The chemical problem at this site is how to cover a long strip of aromatic and aliphatic side chains while also accommodating the charged and polar groups along its edges. The target is a cAMP-binding domain from Bacteroidota, of the kind found in CRP or in the regulatory subunits of cAMP-dependent protein kinases, and the binder is a helical miniprotein of 79 residues.

Target sequence: MTDASFCEPLLKNLKNIAAIDLESEDIIIARSQEIVIPKGQVILREGTVSRYCYFIVSGKARSYYTDPDKATTTWLFHFNEPFSNAKNLFINDYKSFLTGLPATLTIETLTEVTAIRWSYDNFEYMCKHIPVFEKLMRKLNEAFFIVMYDRISSLLTLSAAERYKKLLLEEPHLINMFSNYYLASYLHVTPQSLSRIKSKCLGRA

Starting binder: GRLFREFLRRFSGLPYWRALQYFFAFLQELFDDYVRAHRAFFSSEEGRRDPEVREAYEEAKKNLKDALNEGFDYFRENR

All structures and changes in binding described here are computed predictions, not measurements.

In the starting model, binder helix 2 runs the length of the site, from Trp17 against the target's Met137 and Arg138 to Arg39 beside the target's Asp67. Binder helix 4 lies along the target helix that carries Phe145, Tyr149, Ile152 and Leu156. Each candidate mutates the parent sequence, meaning the best binder so far.

The first candidate combines W17I, F24W, Q28D and L64M, and scores far below the parent sequence. The model cannot place it reliably, so only the old contacts offer clues. Binder Gln28 hydrogen-bonds to the target's Asp93, where an aspartate could be repelled. Binder Trp17 gives up a broad ring, while Phe24, already enclosed by target aromatics, grows larger. Any of the mutations could contribute, and none is kept.

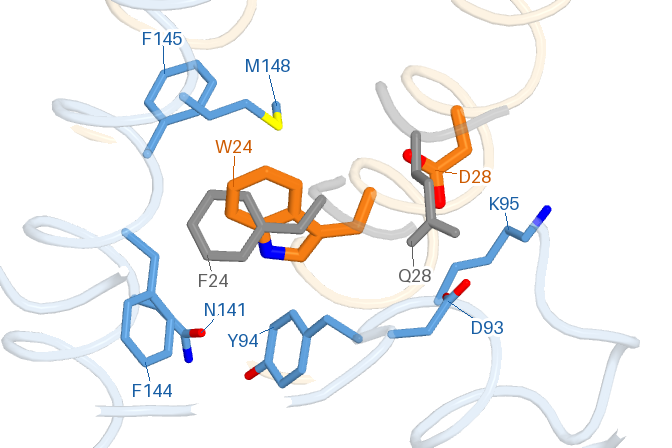
F24W and Q28D near target Asp93, Tyr94, Lys95, Phe144 and Phe145, with old side chains in gray, new ones in orange and target residues in blue. Here and below, any dashes link polar atoms that lie close in one sampled model; a bond that most other predictions lack is treated as absent in the text.

F23S, on its own, is predicted to destabilize the complex. Binder Phe23 rests against the target's Phe145, whereas serine makes no lasting contact. Elsewhere, binder Tyr16 loses its hold on target Glu142, although binder Gln21 gains a hydrogen bond to target Tyr94. A small hydroxyl side chain is probably poor cover for the Phe145 ring.

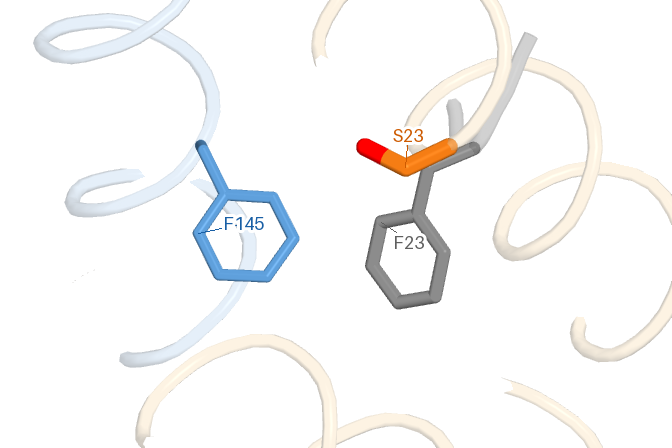
F23S beside target Phe145.

Next comes N69R, which scores below the parent sequence. Binder Asn69 hydrogen-bonds to the target's Tyr149, but arginine only grazes that residue. The short amide appears to sit at a suitable distance from the tyrosine, a geometry that the much longer side chain may be unable to reproduce.

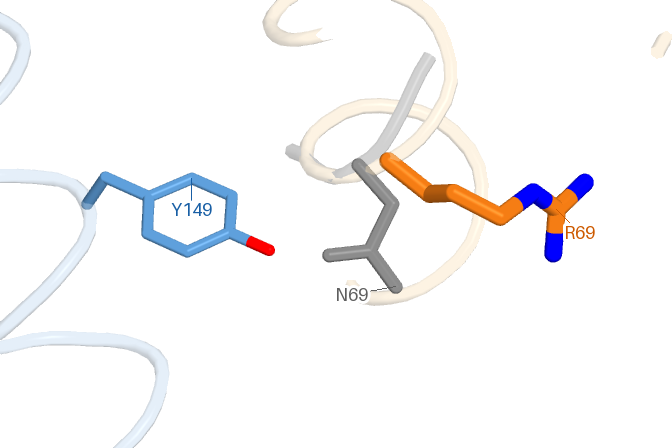
N69R beside target Tyr149.

The single mutation L68F is predicted to be severely damaging. Binder Leu68 nestles among the target's Tyr149, Ile152 and Ser153, and with phenylalanine no dependable binding mode emerges. Both residues are hydrophobic, so shape is the likely difficulty: a rigid ring may not fit between these turns of the target helix.

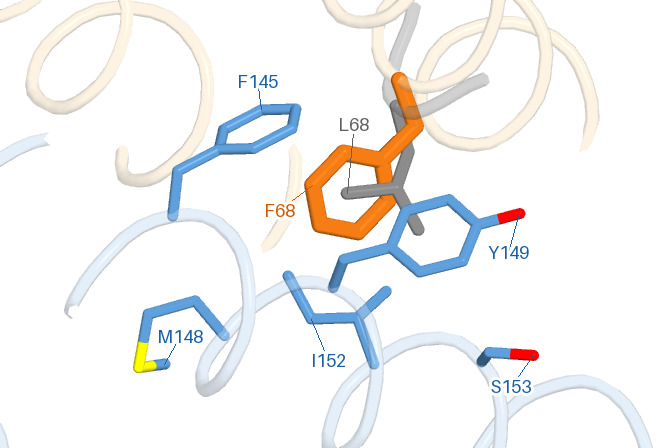
L68F with target Phe145, Met148, Tyr149, Ile152 and Ser153.

F24Y is predicted to be tolerated, scoring about level with the parent sequence. Binder Phe24 touches the target's Tyr94, Asn141, Phe144 and Phe145. Tyrosine keeps Tyr94 and Phe144 and reaches Met148, but lets go of the others. Binder Gln21 gains a hydrogen bond to target Tyr94, while those from binder Gln28 to target Thr104 and from binder Asn69 to target Tyr149 disappear. The exchanges seem to cancel, and the mutation is not adopted.

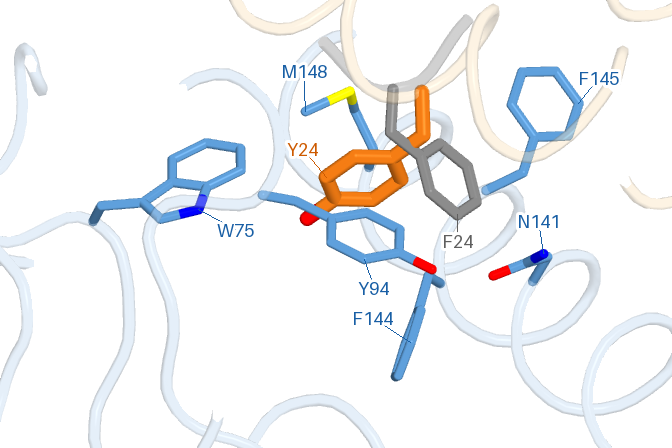
F24Y among target Trp75, Tyr94, Asn141, Phe144, Phe145 and Met148.

A candidate carrying Q28H, D32T, Y34I and R79N is predicted to be very harmful. It yields no trustworthy complex, but the parent sequence shows what is at stake. Binder Gln28 hydrogen-bonds to the target's Asp93, Thr104 and the backbone of Tyr94 and Lys95. Binder Asp32 bonds to target Tyr65 and Thr104 and forms a salt bridge with Lys95, which threonine cannot do. Disruption of this network is a plausible cause, though the binder's Tyr34 and Arg79, which touch target Leu156 and Glu142 respectively, change at the same time.

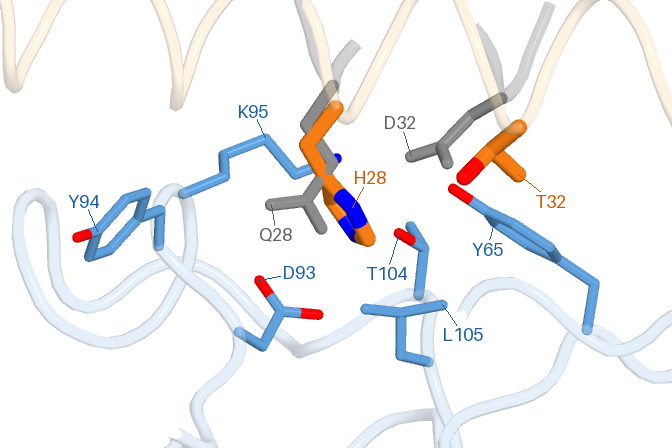
Q28H and D32T, laid onto the pose of the parent sequence, near target Tyr65, Asp93, Lys95 and Thr104.

Together, F31S, R39W, L68Q and G71Y score far below the parent sequence. Binder Phe31 fills a space lined by the target's Tyr65, Trp75, Leu155 and His188, whereas serine touches only Met148. Binder Trp39 hydrogen-bonds to target Asp67 and meets His188 and Val189, but the salt bridge is gone. Binder Gln68 retains only target Tyr149, and the new Tyr71 leans on target Phe145. Replacing two hydrophobic anchors with polar residues may outweigh the added rings, although the effects cannot be separated.

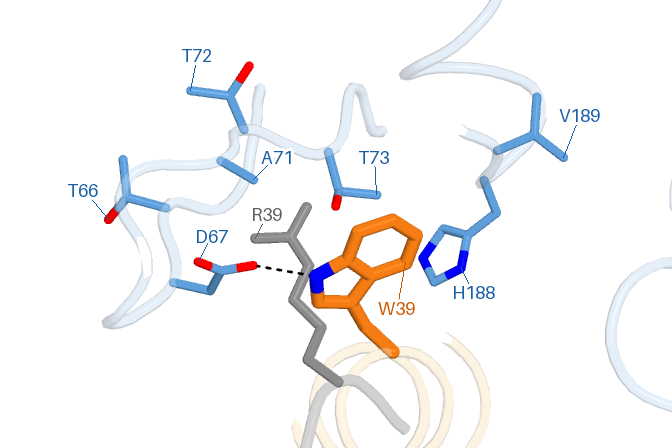
R39W with target Asp67, Thr73, His188 and Val189 among the surrounding residues.

The combination of R18K, L64A, F72W and R79N is predicted to destabilize the complex. Binder Lys18 preserves the salt bridge to the target's Glu124. The other new side chains make only glancing contact: Ala64 with target Ile152, Trp72 with target Phe145 and Tyr149, and Asn79 with target Glu142. Looser packing along helix 4 and the following loop is a reasonable explanation, without singling out one mutation.

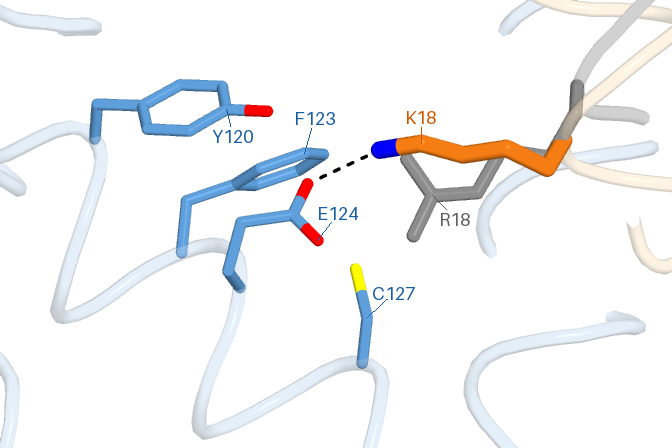
R18K near target Tyr120, Phe123, Glu124 and Cys127.

With F23P, F31E, F72W and R79H, the candidate scores far below the parent sequence. Its position on the target is too uncertain to read contacts from. On general grounds, proline could distort binder helix 2, and glutamate would bring a charge into the largely nonpolar space held by binder Phe31. The other two mutations may add to the cost.

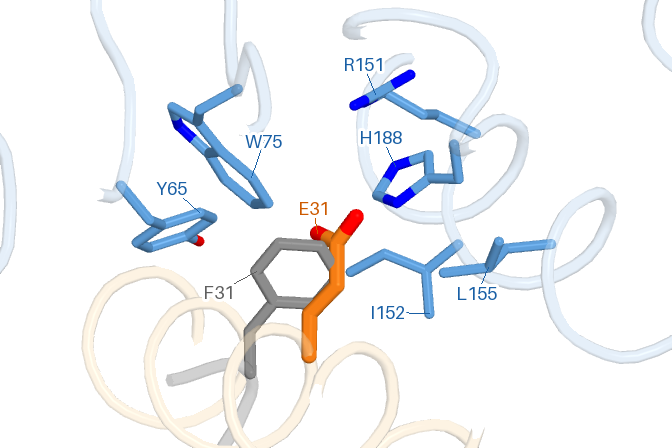
F31E with target Tyr65, Trp75, Arg151, Ile152, Leu155 and His188.

F72L alone is predicted to be harmful. Leucine still meets the target's Phe145 and Tyr149, as binder Phe72 does, and the only contact lost is between binder Leu68 and target Ser153. That does little to explain the drop. The starting binder remains the parent sequence.

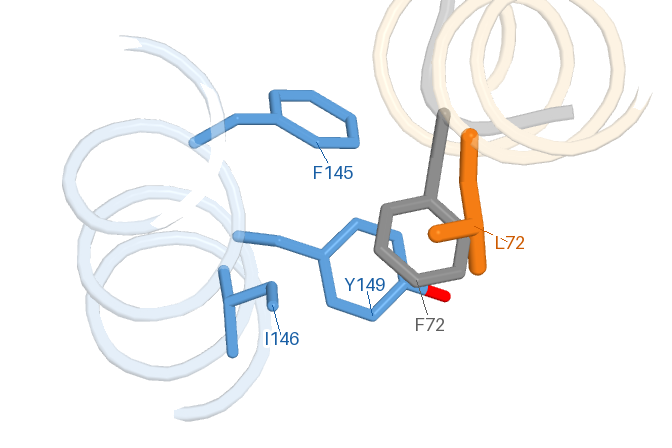
F72L beside target Phe145, Ile146 and Tyr149.

F24I is predicted to stabilize the complex, and this candidate becomes the parent sequence. Isoleucine keeps the target's Tyr94, Asn141, Phe144 and Phe145 and adds Met148. Binder Gln21 now hydrogen-bonds to target Tyr94 and binder Leu27 reaches target Phe145, while the binder's Tyr22 and Arg79 lose contacts. Tyrosine at position 24 brings similar gains without scoring higher, so those gains alone are not the explanation. The compact, branched isoleucine may succeed because it adds Met148 without surrendering the rest of the pocket.

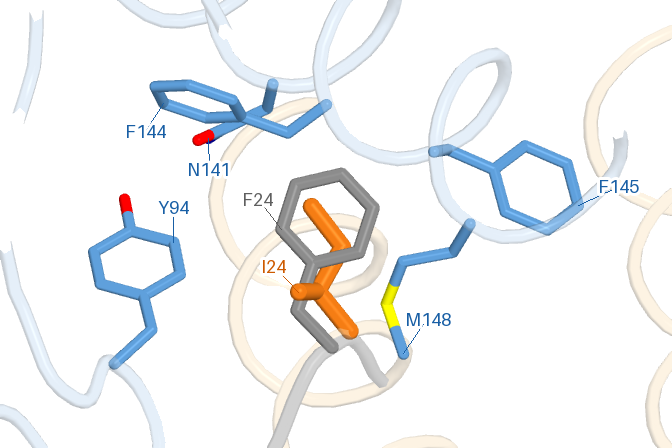
F24I among target Tyr94, Asn141, Phe144, Phe145 and Met148.

On this background, L64F is predicted to be strongly damaging. Like binder Leu64, phenylalanine lies against the target's Ile152 and Leu156. The losses appear elsewhere, as the binder's Ile24, Phe31 and Leu68 part from the target's Met148, Leu155 and Ser153, respectively. The larger ring may act as a wedge that lifts both binder helices slightly off the surface.

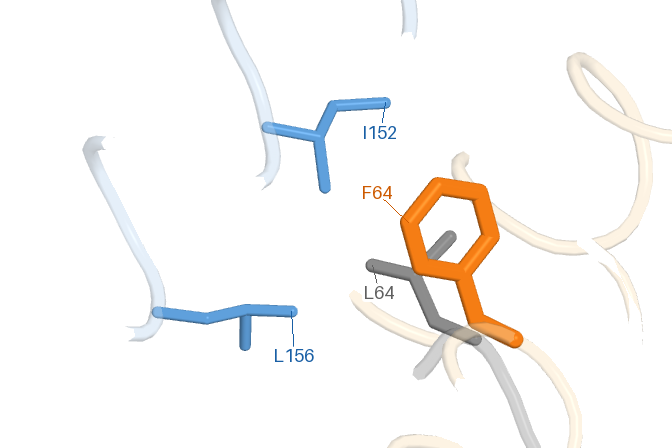
L64F beside target Ile152 and Leu156.

F72K is predicted to be harmless, with no clear gain, and is not carried forward. Lysine maintains contact with the target's Phe145 and Tyr149, presumably through its methylene chain, and binder Arg39 picks up a hydrogen bond to the backbone of target Ala71. Leucine keeps the same partners yet scores lower, albeit in the earlier parent sequence, so the contacts give no simple rule for position 72.

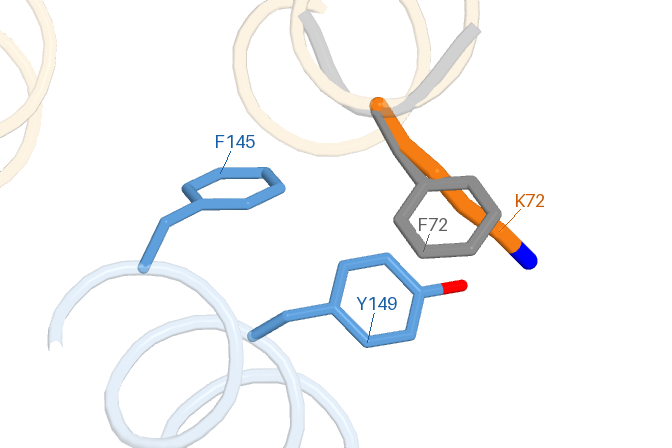
F72K beside target Phe145 and Tyr149.

The set R36F, H38R, R39F and K65W is predicted to be advantageous, and all four pass into the parent sequence. Binder Arg36 has no stable partner, whereas Phe36 lies against the target's Tyr65 and Thr104. Binder Phe39 trades a salt bridge with target Asp67 and a hydrogen bond to Thr73 for packing across Tyr65, Thr66, Asp67, Pro68 and Thr73. On helix 4, binder Lys65 merely brushes target Leu156, but tryptophan covers Ser153, Leu156 and Thr157. Binder Arg38 only just reaches target His188, and binder Trp17 loses its backbone hydrogen bond to target Asn141. The gain probably comes from extending nonpolar cover over this end of the site, though no one mutation can be credited.

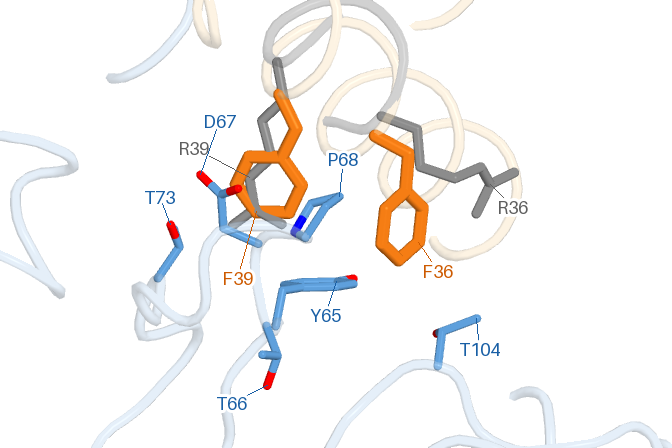
R39F and R36F with target Tyr65, Thr66, Asp67, Pro68, Thr73 and Thr104.

F42E scores about level with the new parent sequence and is left out. Neither phenylalanine nor glutamate at binder position 42 engages the target in a sustained way, which fits the indifferent result. A hydrogen bond appears between binder Arg38 and target His188, with no evident benefit.

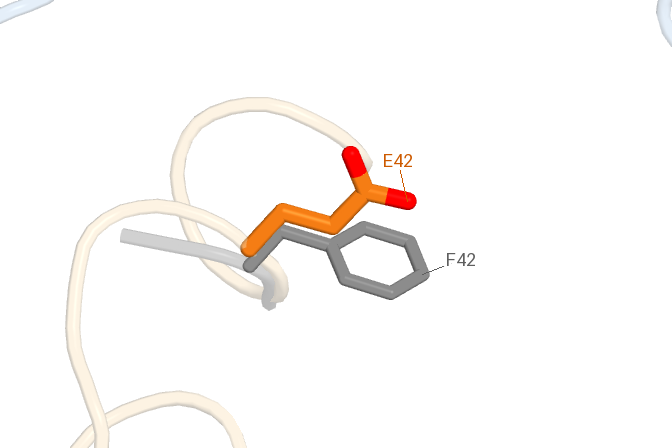
F42E on the binder, with no target residue near enough to be drawn.

F23L is predicted to be tolerated, and the parent sequence stays unchanged. Leucine takes over the contact with the target's Phe145. Binder Phe75 gains packing against target Glu142, Phe145 and Ile146, while the losses include the hydrogen bond from binder Asn69 to target Tyr149. Set beside the serine result, this suggests that position 23 needs nonpolar bulk but not necessarily a ring.

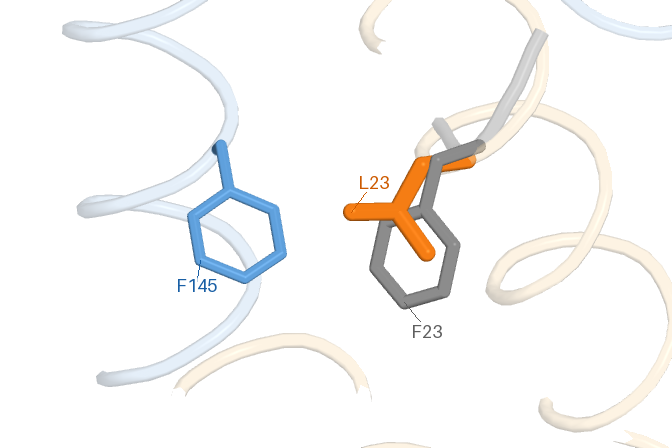
F23L beside target Phe145.

The best design overall carries F24I, R36F, H38R, R39F and K65W. It scores far above the starting binder, and its interface is predicted with confidence.

Final binder: GRLFREFLRRFSGLPYWRALQYFIAFLQELFDDYVFARFAFFSSEEGRRDPEVREAYEEAKKNLWDALNEGFDYFRENR

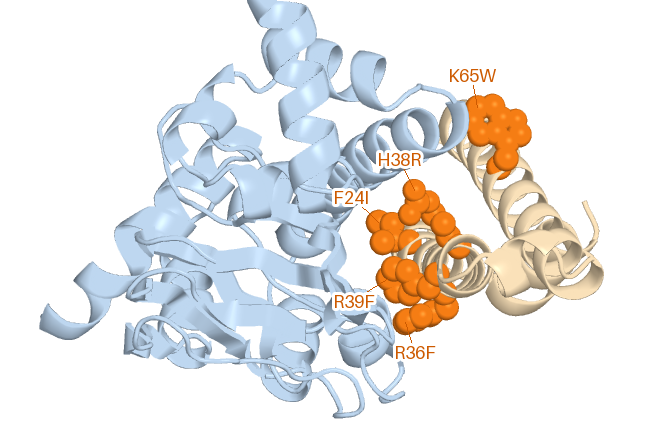
The whole final complex, with the target in pale blue, the binder in pale orange and the side chains that differ from the start as orange spheres.

The predictions favor a binder that covers the target's hydrophobic strip, from Phe144 to Leu156, with side chains of closely matched size. Isoleucine is preferred to phenylalanine or tyrosine at binder position 24, leucine suits positions 64 and 68, and either phenylalanine or leucine serves at 23. Position 72 accepts phenylalanine or lysine. Toward the end of the site there appears to be room for rings, with binder Phe36 and Phe39 around target Tyr65 and binder Trp65 over target Leu156, although these are favored only as a group with Arg38.

The models also favor keeping the binder's Asn69 opposite target Tyr149. On the weaker evidence of combined mutations, they support the binder's aromatic anchors Trp17 and Phe31, and its polar pair Gln28 and Asp32 facing target Asp93, Lys95 and Thr104. What they disfavor is a polar residue in place of the packing side chain at position 23 and probably 31, leucine at 72 and, most clearly, phenylalanine in place of leucine at 64 or 68.